# Reshaping a nanobody against a peptidase S11 family protein

The target was a Peptidase S11 D-Ala-D-Ala carboxypeptidase A C-terminal domain-containing protein from Alphaproteobacteria, possibly just one domain of it. The binder was a 121-residue nanobody, numbered here sequentially along the chain.

Target sequence: MSSEKARRDEAERLMKWGFDAWEGRELVPAGASLGRIDVGKGSAPAVATETGIAVRMTVPKGYAGGYRAVMRSRSPLAAPVTYGTPVADLVITPDGLPPQTTPLIAATDVAEGSWWARGRTGFYRLTGL

Starting design: QVQLVESGGGLVQAGGSLRLSCAASGFSFGDAQFHWYRQAPGKEREWVAAIDLLTGTTHYADSVKGRFTISRDNAKNTVYLQMNSLKPEDTAVYYCNVFRFISETEFLIYWGQGTQVTVSS

Modelled complex:
């Protein structure tokens, strides 16, 4: 009887955990464009960022609070910047819960720019070089 | 205070159409990204479509491409989801979500309360 009770108690615990605990939520889809980061001495003044994979967060079931998202990077980035490399962290904090950090990747290449172009105008204005 | 209110859900036969609305208040349209998500009973919430209000760029999940269209009306502070060729598999609570960009490095995420869509065979 004690082993049968122990199995029943464990089954109840697992069901209660799954019922009362946590759910996953996709907060940001894969490939989402979230912003740009300044690039120093590059062929463009900034690089677009995107999520490499969907950003999912585990929150209590029924969570109804907000989320604060902060992008952290070394800005400006040094050229060159290579497509698909991590260039920033996205830190998402649900109200009253621990934050989760997800990398953001460069959505394009940014080559090292011409020294003429950097000395005469802002880097971003040199489109079509 | 930001609020998102979804509307336009209901019961519709397979092959039919619905247009969902997400009315936003508490911020001006501008630098924001709106999303539609849906959640069927017992399933995780899944992304459906997005629109970037600054650029006008739209994106769709593969399961809805060609059938659903996201759009906006800036004068009404409202984002829409036109859903055509509806299938029973589209039955879910549909949620509006917005990324409101505060700065180059910070944004807030808000959710609406949802609107039920039921597609009968």
């Amino acid at each position: 009887m004690s082993s049968e009770k122990a199995r029943r108690d464990e089954a109840e615990r697992l069901m209660k955990w799954g019922f009362d605990a946590w759910e996953g939520r996709e907060l940001v889809p894969a490939g989402a464009s979230l912003g740009r980061i300044d690039v120093g001495k590059g062929s463009a003044p900034a690089v677009a960022t995107e999520t490499g994979i969907a950003v999912r967060m585990t929150v209590p079931k029924g969570y109804a609070g907000g989320y604060r998202a902060v992008m952290r990077s070394r800005s400006p980035l040094a050229a060159p910047v290579t497509y698909g490399t991590p260039v920033a962290d996205l830190v998402i904090t649900p109200d009253g819960l621990p934050p989760q950090t997800t990398p953001l990747i460069a959505a394009t290449d940014v080559a090292e720019g011409s020294w003429w172009a950097r000395g005469r105008t802002g880097f971003y204005r040199l489109t079509g070089l | 205070q930001v609020q998102l209110v979804e509307s336009g859900g209901g019961l519709v036969q397979a092959g039919g159409s619905l247009r969902l609305s997400c009315a936003a208040s508490g911020f001006s349209f501008g630098d924001a990204q709106f999303h539609w998500y849906r959640q069927a009973p017992g399933k995780e919430r899944e992304w459906v479509a997005a629109i970037d209000l600054l650029t006008g760029t739209t994106h769709y999940a593969d399961s809805v491409k060609g059938r659903f269209t996201i759009s906006r009306d800036n004068a009404k502070n409202t984002v829409y989801l036109q859903m055509n060729s509806l299938k029973p598999e589209d039955t879910a609570v549909y949620y509006c979500n917005v990324f409101r960009f505060i700065s180059e490095t910070e944004f807030l995420i808000y959710w609406g309360q949802g609107t039920q869509v039921t597609v009968s065979s």

All structures were predicted, and every effect on binding was judged from a model's assessment of the interface, not measured.

The starting design laid its third binding loop, CDR3, along a target strand. Binder residues T105, F107 and I109 made backbone hydrogen bonds with target M71, A69 and Y67, respectively. The binder's F107 side chain rested on target L34, A69 and L90, its F99 touched target V28 and L34, and its E106 formed a salt bridge with target R68. From the nanobody framework, Y37, W47 and W111 met target E26, P29 and Y67. Each step below was compared with the parent sequence, the best design up to that point.

1. E104D left predicted affinity about the same. This CDR3 glutamate only grazed target M71, and so did the shorter aspartate. With the charge preserved and little contact at stake, side-chain length seemed to matter little. E104 stayed.

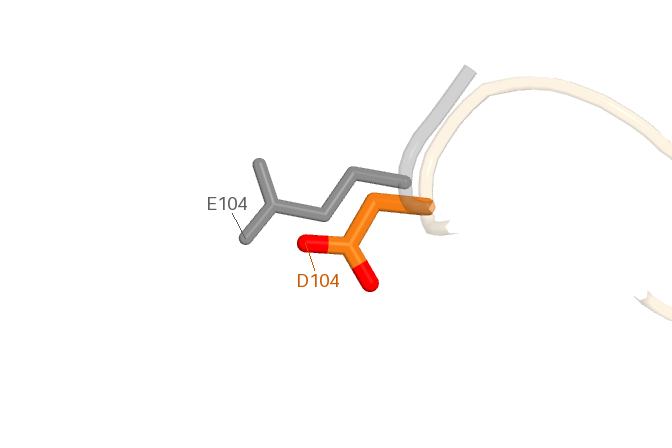
E104D, with the old side chain in gray and the new one in orange; target residues, blue in close-ups, are too distant to be drawn here. Throughout, dashed lines are the polar contacts of just the one model drawn; a bond that most other predictions lack is treated as absent in the text.

2. With F99L, predicted affinity rose. In CDR3, phenylalanine had touched target V28 and L34, whereas leucine touched only V28. Its neighbors gained contacts, however: binder N97 hydrogen-bonded to the backbone of target L27, binder F101 settled against target L34, and binder I109 reached target L27. The smaller hydrophobic side chain may have let the surrounding loop fit more closely. This variant became the parent sequence.

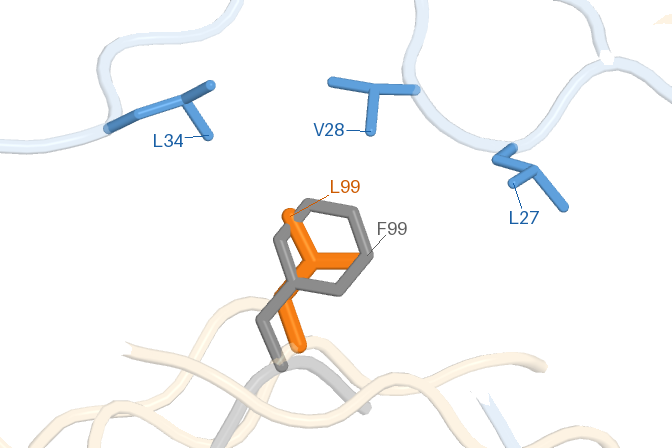
F99L, shown with target L27, V28 and L34.

3. D52E, in CDR2, made no appreciable difference to predicted binding. The aspartate had just brushed target L129, and the longer glutamate found no consistent partner, suggesting that neither acid contributed much. The substitution was not kept.

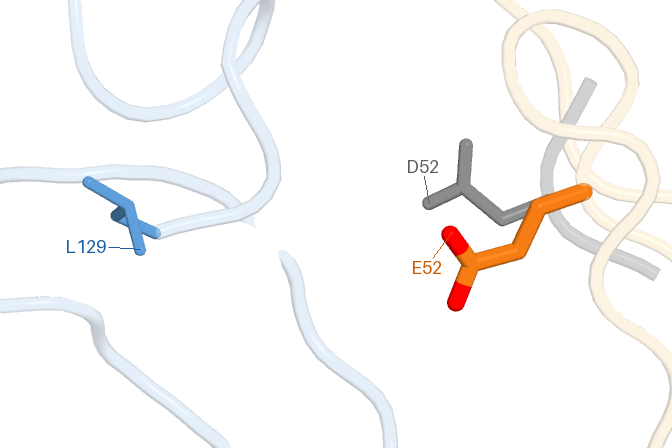
D52E, shown with target L129.

4. F101L was expected to hurt binding. The CDR3 phenylalanine had lain against target L34, but the leucine met target Y124 in a shifted pose. Three of the parent's contacts disappeared: binder Q33's hydrogen bond to the backbone of target S33, binder H35's packing against target P29, and binder Y37's hydrogen bond to target E26. Those binder residues instead touched target F123, R125 and P29, respectively. The ring on L34 probably helped set the nanobody's orientation, and F101 was retained.

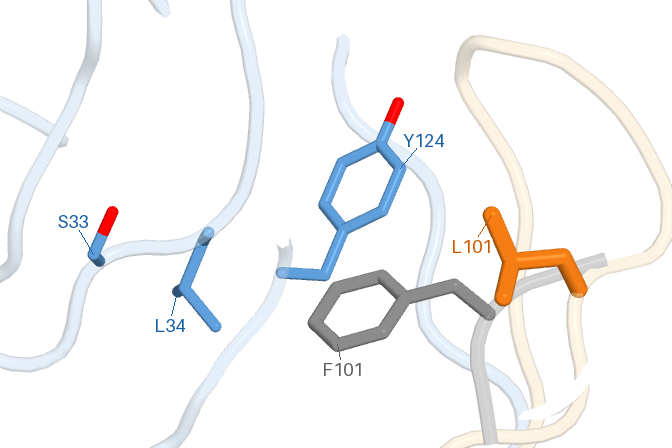
F101L, with target S33, L34 and Y124.

5. Predicted affinity fell sharply with H35I. Histidine in CDR1 had rested on target P29, while isoleucine made no lasting contact. The hydrogen bonds from binder Q33, Y37 and N97 were also lost, and new contacts from binder Q33 and H59 to target L126 did not compensate. A flat ring may suit the proline better than a branched aliphatic chain does. The parent kept H35.

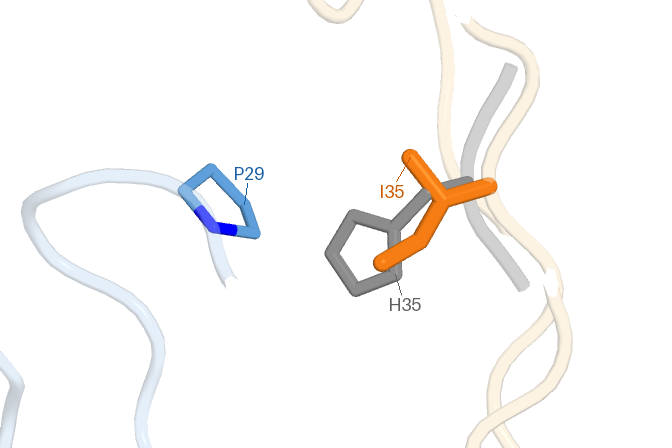
H35I, shown with target P29.

6. I109W caused a large drop in predicted affinity. This CDR3 isoleucine had touched target L27 and Y67 while pairing with Y67 through the backbone. With tryptophan, the nanobody could not be placed reliably, leaving no new contacts to interpret. The double ring was plausibly too bulky for the site, and it was discarded.

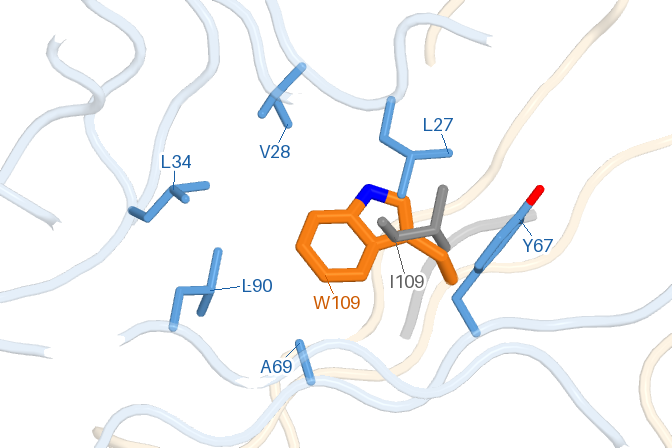
I109W among target L27, V28, L34, Y67, A69 and L90.

7. I109T was expected to hurt binding severely, and it too yielded no dependable pose. Threonine branches like isoleucine but is smaller and polar, so excess bulk could not explain both results. Target L27 and Y67 seemed to call for a hydrophobic partner of a particular size. I109 remained.

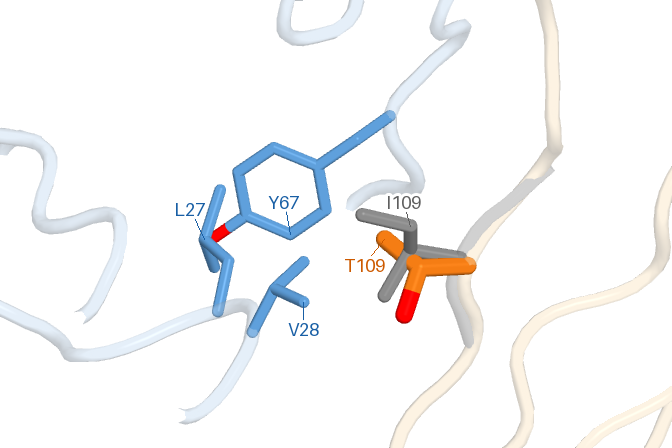
I109T laid onto the parent's pose, with target L27, V28 and Y67.

8. L99Y lowered predicted affinity steeply. Where leucine had sat against target V28, tyrosine hydrogen-bonded to the backbone of target L27 and touched target L126. The nanobody shifted, bringing its Y110 against target G66 but losing the parent's contacts from Q33, H35 and Y37. Phenylalanine had also fared worse than leucine here, so a ring may fit poorly, with the hydroxyl perhaps favoring a different arrangement. L99 was kept.

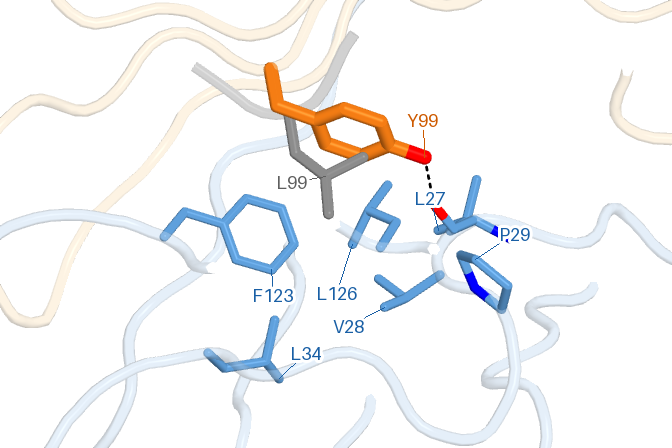
L99Y, with target L27, V28, P29, L34, F123 and L126.

9. Predicted affinity fell with F107I. Phenylalanine at this CDR3 position had spanned target L34, A69 and L90. Isoleucine preserved the backbone hydrogen bond with A69 and the contact with L34, but no longer packed against A69 or L90. It apparently lacked the reach to cover this hydrophobic patch, and the parent was unchanged.

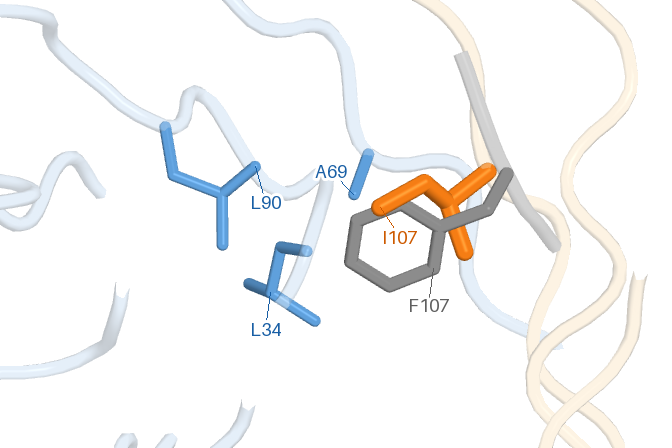
F107I beside target L34, A69 and L90.

10. F107D was expected to hurt binding greatly. The phenylalanine's packing and backbone pairing gave way to a complex with no trustworthy arrangement. Aspartate is short and charged, so it would probably leave the hydrophobic patch unfilled while paying a price for shedding water. F107 stayed.

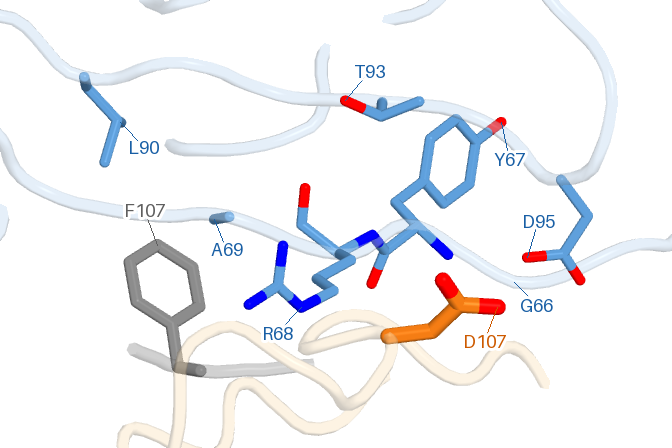
F107D laid onto the parent's pose, with target G66, Y67, R68, A69, L90, T93 and D95.

11. L108F was expected to help binding. Both leucine and phenylalanine at this CDR3 position lay against target R68, so the contacts alone did not explain the gain. An aromatic face can interact favorably with arginine's flat, positively charged end, which is one possible reason. The variant, carrying F99L/L108F, became the parent sequence.

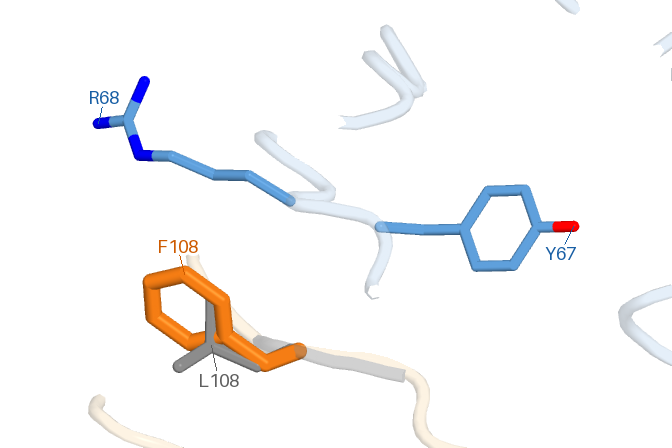
L108F, shown with target Y67 and R68.

12. F108M reduced predicted affinity. Methionine kept the contact with target R68 and added one with target Y67, while binder Y110 reached target G66. Touching more residues was evidently not enough. Since both leucine and methionine trailed phenylalanine, a rigid aromatic surface seemed the better partner for the arginine. F108 was retained.

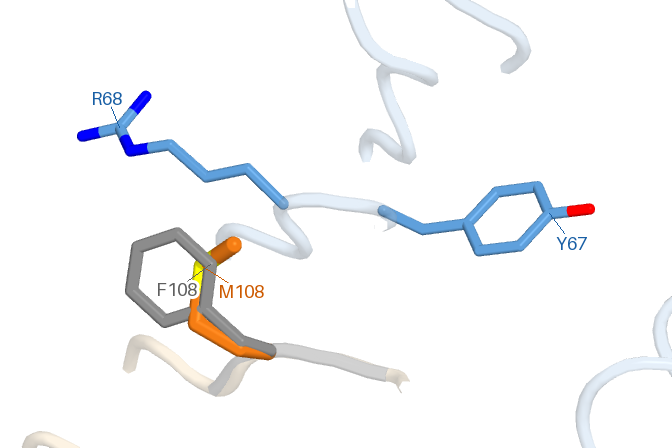
F108M, shown with target Y67 and R68.

13. With I109Y, predicted affinity plunged. Isoleucine's fit against target L27 and Y67 was replaced by an uncertain pose. Tyrosine is both larger and more polar, and together with tryptophan and threonine it suggested a narrow preference for a medium-sized aliphatic side chain. The parent kept I109.

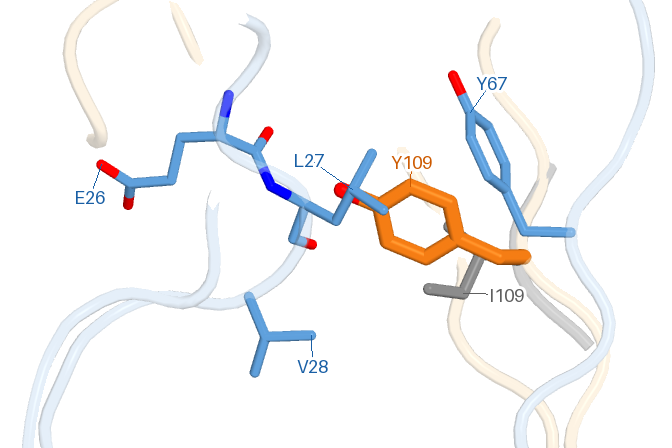
I109Y laid onto the parent's pose, with target E26, L27, V28 and Y67.

14. N97Y brought a large fall in predicted affinity. Asparagine at the base of CDR3 had hydrogen-bonded to the backbone of target L27, whereas tyrosine leaned on target P29 in a shifted pose. Binder Y37 moved onto P29, binder W47 met target L129, and binder E44 came near the like-charged target E26. The hydrogen bonds from binder Q33 and Y37 vanished, as did H35's packing. The ring was probably too large to replace a short polar link, and N97 stayed.

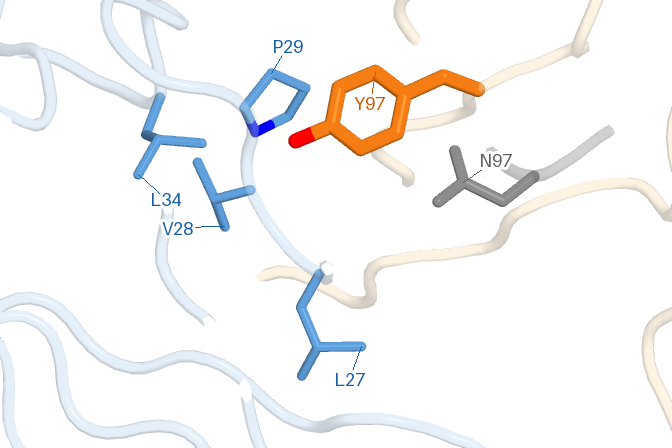
N97Y, with target L27, V28, P29 and L34.

15. F29L left predicted affinity essentially unchanged. Neither side chain at this CDR1 position made a consistent contact with the target. Binder W111 lost its contact with target Y67, apparently at little cost. The substitution was not carried forward.

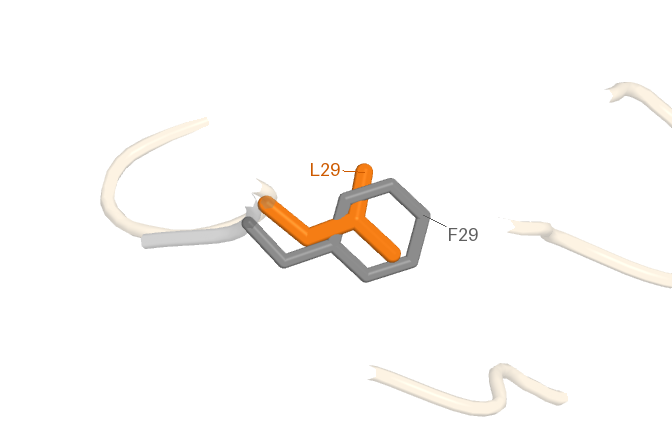
F29L, with no target residue near enough to be drawn.

The best design overall was F99L/L108F, from step 11. Its predicted affinity was far above that of the starting design, and its interface was modelled with confidence.

Final design: QVQLVESGGGLVQAGGSLRLSCAASGFSFGDAQFHWYRQAPGKEREWVAAIDLLTGTTHYADSVKGRFTISRDNAKNTVYLQMNSLKPEDTAVYYCNVLRFISETEFFIYWGQGTQVTVSS

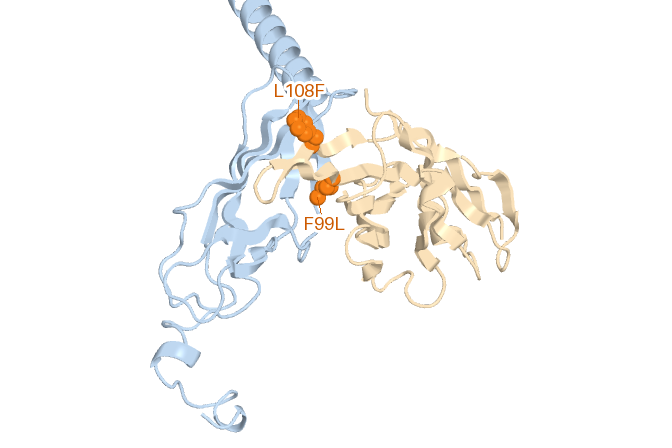
The final complex, with the target in pale blue, the binder in pale orange and the F99L/L108F side chains as orange spheres.

For this target, the predictions favored a CDR3 that paired its backbone with target Y67, A69 and M71 and carried closely matched side chains. Aromatic rings did best at three binder positions: F101 against target L34, F107 across target L34, A69 and L90, and F108 against target R68. Medium-sized aliphatic residues did best at two others: L99 against target V28, and I109 against target L27 and Y67. Around this core, the favored pose kept binder H35's ring on target P29 and the short, polar binder N97 bonded to the backbone of target L27. It also included hydrogen bonds from binder Q33 and Y37 and the salt bridge from binder E106, though none of those three was substituted.

The predictions argued against rings at binder positions 97, 99 and 109, against replacing the rings at 35, 101, 107 and 108, and against small polar or charged residues at 107 and 109. Conservative substitutions at binder positions 29, 52 and 104 made little difference.